# Substitutions in a nanobody directed at an IrrE N-terminal-like domain

Target, an IrrE N-terminal-like domain-containing protein from the Parcubacteria group: MEEINEKARIGASRNLARDLIKKCKIKEIPISLRVIITYLQSTHNLGVYSSVNFSDKLSGILVTIEDETGTKRRDEIHYNENHNWHRKRFSIAHEIGHLLFNTSCGESRFDLYNSKSPNETEANQFASELLMPLSFLKTDFKKGKINIKDLAWKYIVSEEAMGWKIASTNLLGKI

Starting nanobody (VHH), 113 residues: QVQLQESGGGLVQAGGSLRLSCAASGNISSTNYMGWYRQAPGKEREFVAAIIFDVGINYADSVKGRFTISRDNAKNTVYLQMNSLKPEDTAVYYCASGGGKYWGQGTQVTVSS

Predicted structure:
């Protein structure tokens, strides 16, 4: 596995989120994770479970298990029920990123807590674009809707996440 | 490669208890995620419980409050304590390790009414 790209593929991560939104025919904000999960379940054996028994430091995990028959794969997203609504949405979107990049949880605790790895960066960029699609944000900006608190409420994300999205895409400089 | 062996199944009356064990051997560094699944005749295999390193535990809604998953690191063994058993808990119970192709062969649990 020495050929694995050590740098995060930011553009690919964002494009994958945009493609999923198109495939799900989502036209409205806030992005419905239920619609996305239902779509993914049509092509994946995917379970999504909340838990009240997570460490506060663990937001979620994707686990991949293959059947003993050797022909079937099951993926499971487990997420922390005790986190607030926007954090849970981001956690689920993050694990969907891992599903689509086939970068589920490794076999060590290092993989769980290494927030700076290329795989974690890719999953974060995917989740950000999925929940805050750039095309929808550009439309809101053209309509003069640029207040970060109002946008975070509309998109059901944290104010911090919306702030970083706007800054990283230079939306204020593009108006 | 990890090898998983379930034990502790059997016949029990409704309301009774059983304790299932899943012993891991081989490359045991991969057993940091362990899950229990079950399959009743004519049904698909379903999630029951999981222990995620030392940081998380999860249960299916149908078993919450009745089943408890735990781990003995010294024995590299994961347990499923099954209390207040119901006839609908009757199934073959499988242990699985995340991050690979690691399933046990299953142990039968039969709950009589």
């Amino acid at each position: 596995m020495e050929e694995i790209n050590e740098k995060a593929r930011i553009g690919a991560s964002r494009n994958l989120a945009r493609d999923l939104i198109k495939k799900c025919k989502i036209k409205e904000i806030p992005i419905s994770l239920r619609v996305i999960i239902t779509y993914l379940q049509s092509t994946h054996n995917l379970g999504v479970y909340s838990s009240v028994n997570f460490s506060d430091k663990l937001s979620g995990i994707l686990v991949t298990i293959e059947d003993e028959t050797g022909t079937k794969r099951r993926d499971e997203i487990h997420y922390n029920e005790n986190h607030n609504w926007h954090r849970k949405r981001f956690s689920i979107a993050h694990e969907i990123g891992h599903l689509l990049f086939n970068t589920s949880c490794g076999e060590s605790r290092f993989d769980l807590y290494n927030s700076k790895s290329p795989n974690e960066t890719e999953a974060n960029q995917f989740a950000s674009e999925l929940l805050m699609p750039l095309s929808f944000l550009k439309t809101d900006f053209k309509k003069g809707k640029i207040n970060i608190k109002d946008l975070a409420w509309k998109y059901i994300v944290s104010e911090e996440a919306m702030g970083w999205k706007i800054a990283s895409t230079n939306l204020l400089g593009k108006i | 490669q990890v090898q998983l062996q379930e034990s502790g199944g059997g016949l029990v009356q409704a309301g009774g208890s059983l304790r299932l064990s899943c012993a891991a051997s081989g490359n045991i560094s991969s057993t940091n995620y362990m899950g229990w699944y079950r399959q009743a005749p004519g049904k698909e295999r379903e999630f029951v419980a999981a222990i995620i390193f030392d940081v998380g535990i999860n249960y299916a809604d149908s078993v919450k409050g009745r089943f408890t998953i735990s781990r003995d690191n010294a024995k590299n063994t994961v347990y499923l304590q099954m209390n207040s058993l119901k006839p609908e808990d009757t199934a073959v119970y499988y242990c699985a390790s995340g991050g690979g192709k690691y399933w046990g062969q299953g142990t039968q649990v039969t709950v009589s009414s």

The binding site lay on the target's strands around Tyr49–Val52, Ile61–Glu66 and Glu76–His78, extending to neighboring loops and to helical Arg109. It mixed hydrophobic side chains with charged groups and accessible backbone. In the starting model, the nanobody's CDR2 ran alongside target residues 50–55, CDR1 reached Val63, Glu76 and Glu107, and CDR3 met Thr64 and Ile65. Framework residues Tyr37, Phe47 and Trp103 added aromatic contacts.

Every structure and every gain, loss or neutral effect described here was a computational estimate, not a measurement. Residues are numbered sequentially along each chain, without an antibody numbering scheme. Each mutant was made from, and compared with, the best design up to that point, called the template.

## CDR2 and CDR3 at the target's strands and loops

The binder with I57A, in CDR2, was predicted to be a far weaker hit than the template. Ile57 had formed backbone hydrogen bonds with the target's Ser51 and Asn53 and had also rested against Asn53. The mutant could not be placed reliably on the target, so its contacts were unknown. Alanine can make the same backbone bonds, which suggested that the missing side-chain bulk mattered in this setting. The starting design remained the template.

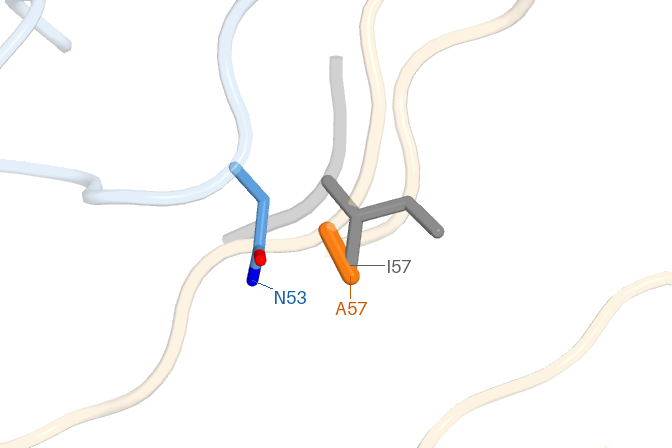
I57A near target Asn53, with the old side chain in gray, the new one in orange and the target in blue. Here and below, any dashes link polar atoms that lie close in one sampled model; some don't hold up in repeat predictions, and the text doesn't count them.

S97K+Y102Q, both in CDR3, seemed to enhance predicted affinity. Ser97 had only grazed the target's Ile65, whereas the long, positive side chain of Lys97 formed a salt bridge with Glu107. Position 102 stayed peripheral, exchanging a faint contact with target Glu107 for one with Glu66. Elsewhere, the salt bridge from binder Asp54 to target Arg109 disappeared, as did the contacts of Phe53 with target Ser108 and of Ile57 with target Asn53. The new charge pair was a plausible source of the gain, but neither substitution was tested alone. Both entered the template.

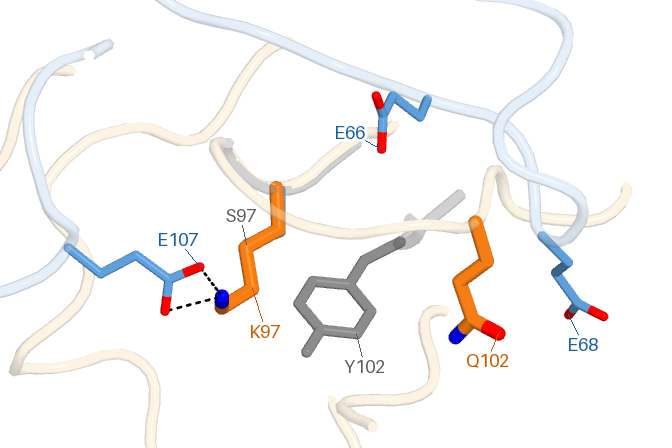
S97K+Y102Q with target Glu66, Glu68 and Glu107.

The computed effect of V55N, in CDR2, on binding was strongly unfavorable. Val55 had shared a backbone hydrogen bond with the target's Ser55 and had lain against Ser55 and Leu58. No dependable complex emerged for the mutant. A polar amide may have suited the leucine surface poorly or altered the loop's shape, and the substitution was dropped.

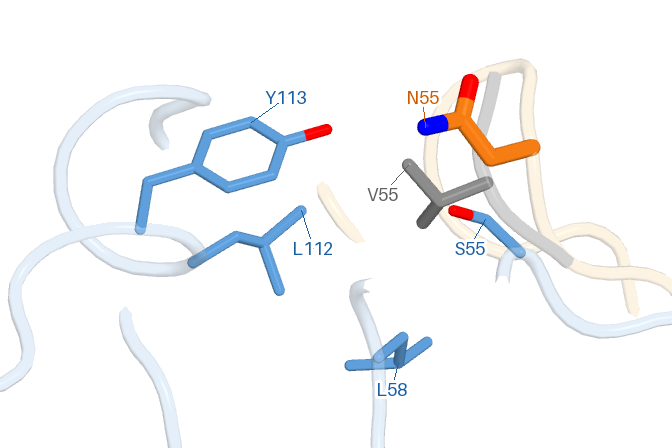
V55N laid onto the earlier design's pose, with target Ser55, Leu58, Leu112 and Tyr113.

The N58S mutant's affinity was estimated to be higher than the template's. At this CDR2 position, asparagine had hydrogen-bonded to the target's Ser50 backbone and to His78 while simply touching Ser51. Serine kept both bonds and added one to Ser51. The surrounding fit shifted too: binder residue 57 gained a backbone bond to target Val52, Phe53 reached target Leu58 and Tyr33 reached target Ile65, while Val55 lost its contacts with target Ser55 and Leu58. The shorter polar side chain probably let CDR2 settle more favorably along the strand. N58S was carried forward.

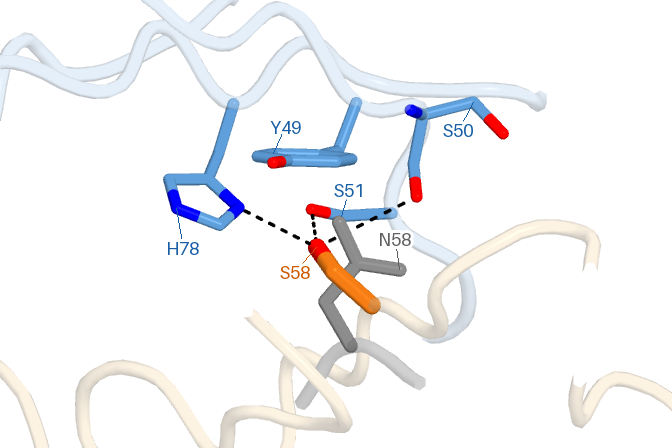
N58S with target Tyr49, Ser50, Ser51 and His78.

## The CDR1 contacts

With Y33W, the binder was modelled as a much weaker hit than the template. Tyr33 had covered the target's Val63, Ile65 and His78 and hydrogen-bonded to Glu76. Tryptophan retained the two aliphatic partners but lost both His78 and Glu76. Its larger ring apparently could not replace a phenol, which supplies a flat packing surface and a hydroxyl suited to a carboxylate. Tyr33 was kept.

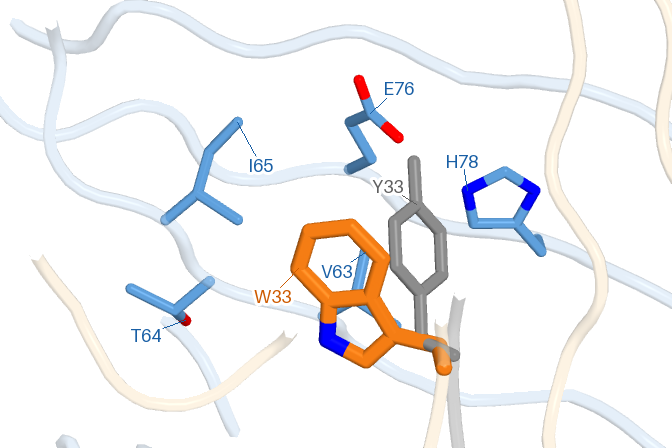
Y33W with target Val63, Thr64, Ile65, Glu76 and His78.

S30E appeared to leave predicted affinity intact. Ser30 had made only glancing contact with the target's Arg109. Although glutamate could in principle pair with that arginine, Glu30 formed no persistent contact with the target, and the template was unchanged.

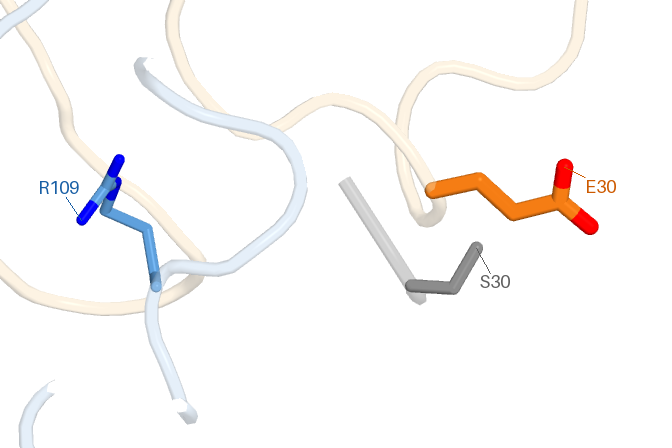
S30E beside target Arg109.

The modelled effect of S30V on binding was likewise null. Valine gave up the marginal contact with target Arg109 and found no steady partner. Since a charged and a hydrophobic replacement behaved alike, position 30 probably lay outside the working interface. Serine stayed.

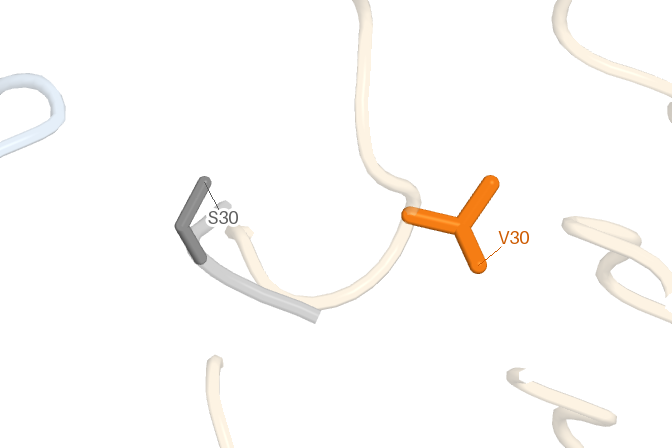
S30V, with the old binder laid onto the new pose and no target residue close enough to be drawn.

## CDR2 along the strand and at Leu58

When I57A was made again, now alongside S97K, Y102Q and N58S, affinity was estimated to exceed the template's. Isoleucine and alanine made the same backbone hydrogen bond to the target's Val52, so the contacts did not explain the gain. In this template, however, Ile57 no longer rested against target Asn53, and its bulk may have become dispensable. The reversal of the earlier result showed that a substitution's predicted effect can depend on the rest of the binder. Ala57 joined the template.

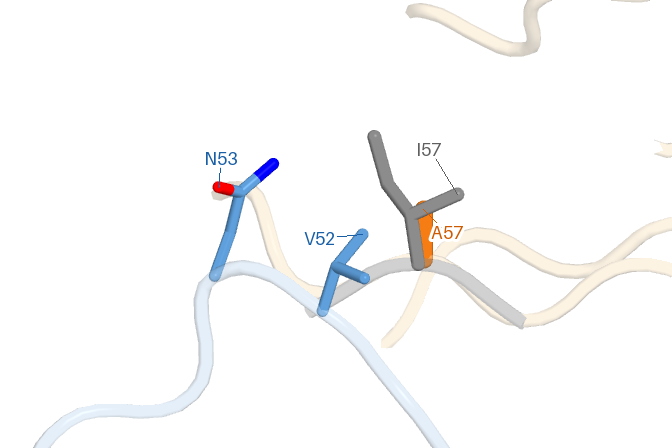
I57A with target Val52 and Asn53.

The binder carrying F53V was computed to be a far weaker hit than the template. The Phe53 ring had nestled against the target's Leu58, Ile61 and Arg109, whereas valine merely brushed Leu58, Leu112 and Tyr113. Binder Asn32 gained contact with target Leu112, but framework residues Arg45 and Trp103 lost a salt bridge and a packing contact, respectively, with target Glu68. Valine was probably too short to fill the ring's place, and it was not adopted.

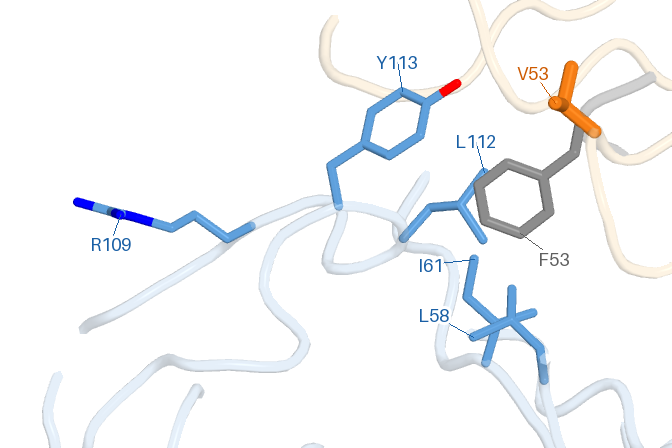
F53V with target Leu58, Ile61, Arg109, Leu112 and Tyr113.

F53S+S58L seemed to diminish predicted affinity sharply. The mutant yielded no trustworthy binding arrangement. One substitution removed the ring that had met the target's Leu58, Ile61 and Arg109; the other put a hydrocarbon in place of the hydroxyl within the bonding network at target Ser50, Ser51 and His78. Either could have been damaging, and their shares could not be separated. Neither was retained.

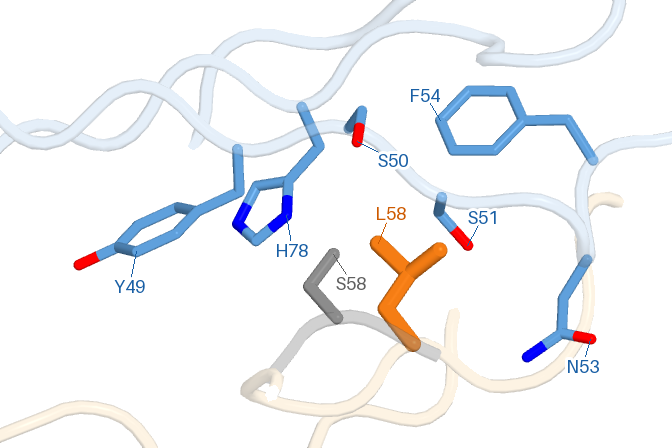
The S58L substitution of F53S+S58L, with target Tyr49, Ser50, Ser51 and His78.

## CDR1 and its CDR2 neighbors

The predicted effect of Y33L on binding was unfavorable. Leucine still contacted the target's Val63 and His78, but it missed Ile65 and could not hydrogen-bond to Glu76. The salt bridge from Lys97 to target Glu107 was also lost, Phe47 left target Glu76, and Phe53 traded target Leu58 for Leu112. As with tryptophan, hydrophobic contact alone appeared insufficient at position 33, which remained tyrosine.

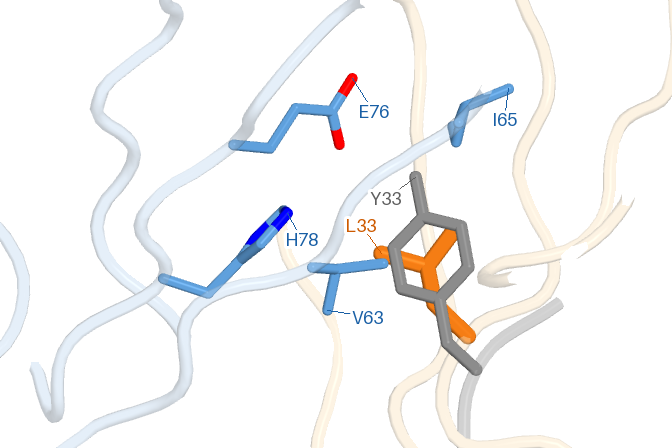
Y33L with target Val63, Ile65, Glu76 and His78.

The affinity of N32I+F53Y was estimated to be close to the template's. Asn32 had hydrogen-bonded to the backbone of target Glu107 and Ser108 and contacted Glu107 and Arg109; isoleucine kept only the contact with Glu107. Tyr53 still leaned on target Leu58, with Leu112 replacing Ile61 and Arg109. A ring of similar size thus seemed acceptable at position 53, although opposing effects of the two substitutions could have cancelled. The template stood.

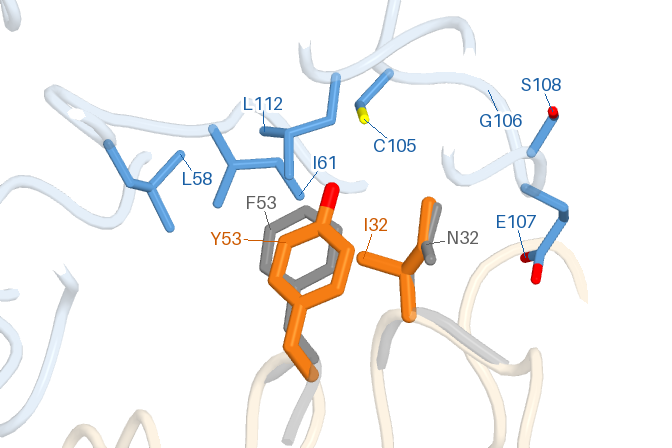
N32I+F53Y with target Leu58, Ile61, Glu107, Ser108 and Leu112.

The binder with Y33N+A57G was predicted to be a much weaker hit than the template. Of tyrosine's four target partners, Asn33 retained only Val63. Gly57 preserved the backbone bond to target Val52 and added one to Ser51, but the salt bridges from Arg45 to target Glu68 and from Lys97 to target Glu107 both disappeared. The decline was consistent with the other replacements of Tyr33, though glycine's flexibility could also have contributed. The pair was discarded.

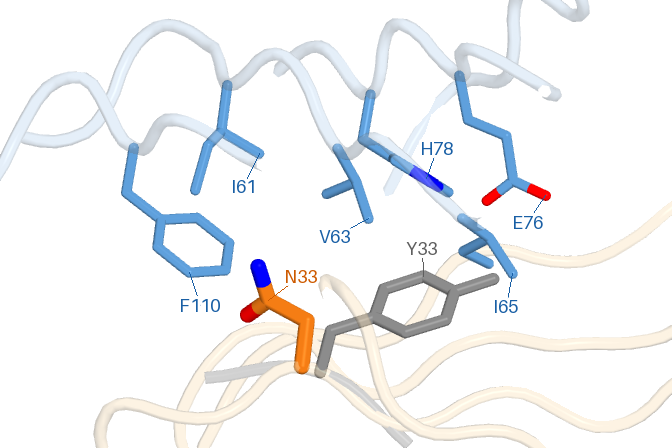
The Y33N substitution of Y33N+A57G, with target Val63, Ile65, Glu76 and His78.

## The CDR3 backbone and the CDR2 turn

G99P, in CDR3, seemed to leave computed affinity about where it was. Gly99 had made a backbone hydrogen bond with the target's Thr64. Proline, which lacks a backbone NH, only skimmed target residues 63–65, but binder Gly100 took over the bond to Thr64, perhaps compensating. Lys101 moved from target Gly70 to Glu68, Trp103 lost contact with target Asp67, and the Lys97 salt bridge was absent. That bridge was therefore not indispensable in every setting. Gly99 was kept.

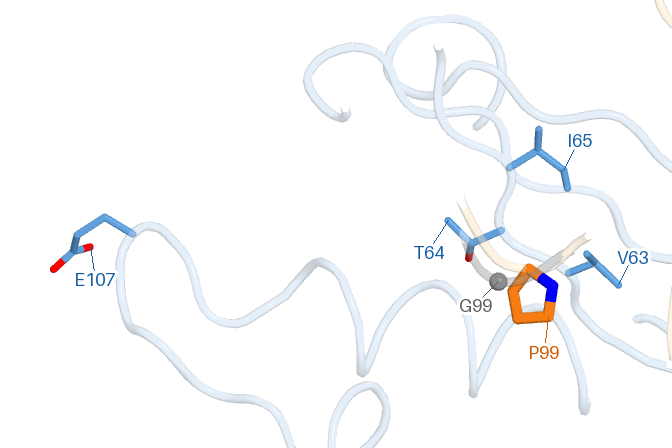
G99P with target Val63, Thr64, Ile65 and Glu107.

For F53W+G100T, the modelled effect on binding was unfavorable. Tryptophan contacted the target's Phe110 instead of Leu58, Ile61 and Arg109. In CDR3, Gly100 had lightly touched target Ile65 and Glu66, and threonine remained marginal, near Glu66 alone. The larger ring may have fitted phenylalanine's site poorly, but a cost from restricting the glycine backbone could not be excluded. Neither substitution was carried forward.

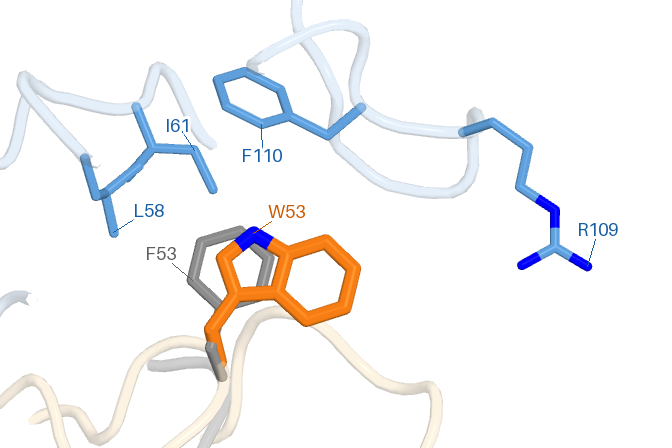
The F53W substitution of F53W+G100T, with target Leu58, Ile61, Arg109 and Phe110.

The G56R mutant's affinity was estimated to be far below the template's. Gly56, in CDR2, had only slight contact with the target's Val52, Asn53 and Phe54, yet the arginine mutant could not be positioned with confidence. There may have been no room for a long, charged side chain, or the turn may have needed a backbone conformation that favors glycine. The template was unchanged.

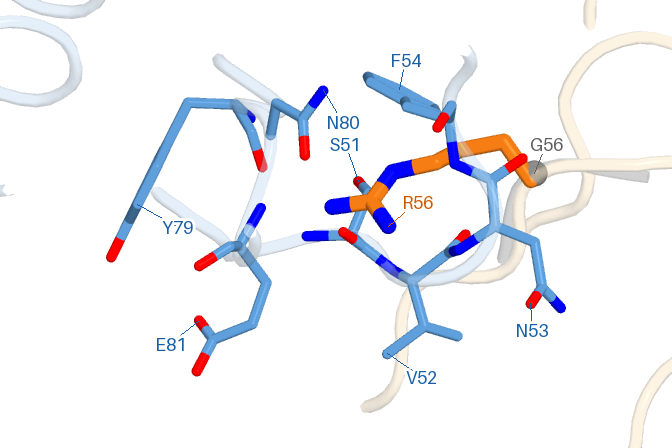
G56R laid onto the earlier design's pose, with target Ser51, Val52, Asn53 and Phe54.

With F53I, the binder was expected to be a far weaker hit than the template. Isoleucine held none of phenylalanine's contacts with target Leu58, Ile61 and Arg109, and formed no stable alternative. Binder Val55 moved onto target Phe54 and Ile61, and Tyr33 shifted from target His78 toward Glu76, while Ile52 lost target Phe54 and Lys97 lost its salt bridge. Together with valine, this suggested that a branched aliphatic group could not stand in for the flat ring. Phe53 was retained.

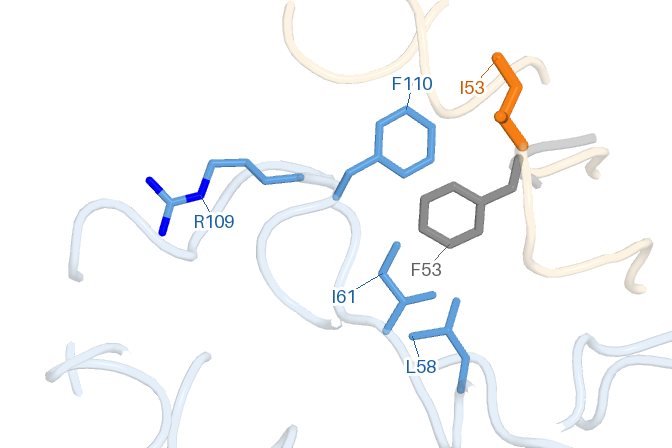
F53I with target Leu58, Ile61, Arg109 and Phe110.

## The resulting interface

The best design overall carried I57A+N58S+S97K+Y102Q. It was predicted to bind far better than the starting nanobody, and its interface was modelled with confidence.

Final sequence: QVQLQESGGGLVQAGGSLRLSCAASGNISSTNYMGWYRQAPGKEREFVAAIIFDVGASYADSVKGRFTISRDNAKNTVYLQMNSLKPEDTAVYYCAKGGGKQWGQGTQVTVSS

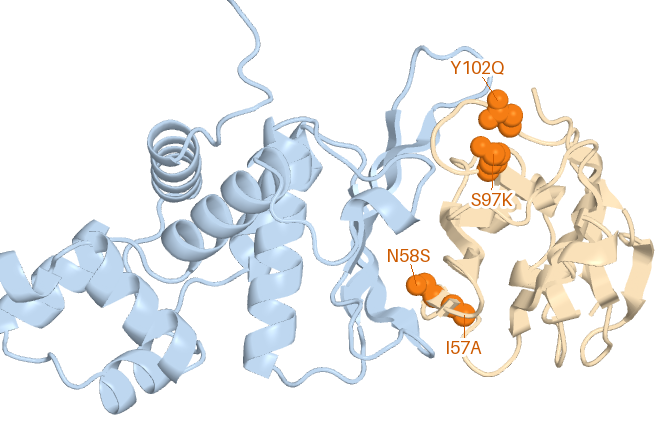
The whole final complex, with the target in pale blue, the binder in pale orange and the side chains that differ from the start as orange spheres.

The predictions favored two aromatic anchors on the binder. Position 33 was best served by tyrosine, which covered target Val63, Ile65 and His78 while bonding to Glu76. Position 53 favored phenylalanine against target Leu58, Ile61 and Arg109, with tyrosine a possible alternative. Along target residues 50–52, the models preferred small CDR2 residues: Gly56, a hydrogen-bonding Ser58, and Ala57, which helped only once the other three substitutions were present.

Lysine at 97, opposite target Glu107, was favored in combination with Gln102, while position 30 appeared indifferent and position 99 accepted proline. Several untested binder residues completed the interface: Tyr37, Phe47, Ile52 and Trp103 supplied broad packing, and Arg45 paired with target Glu68. The predictions argued against replacing Tyr33, placing branched aliphatic residues at 53 or adding a long side chain at 56, and, in the one template tested, against asparagine at 55.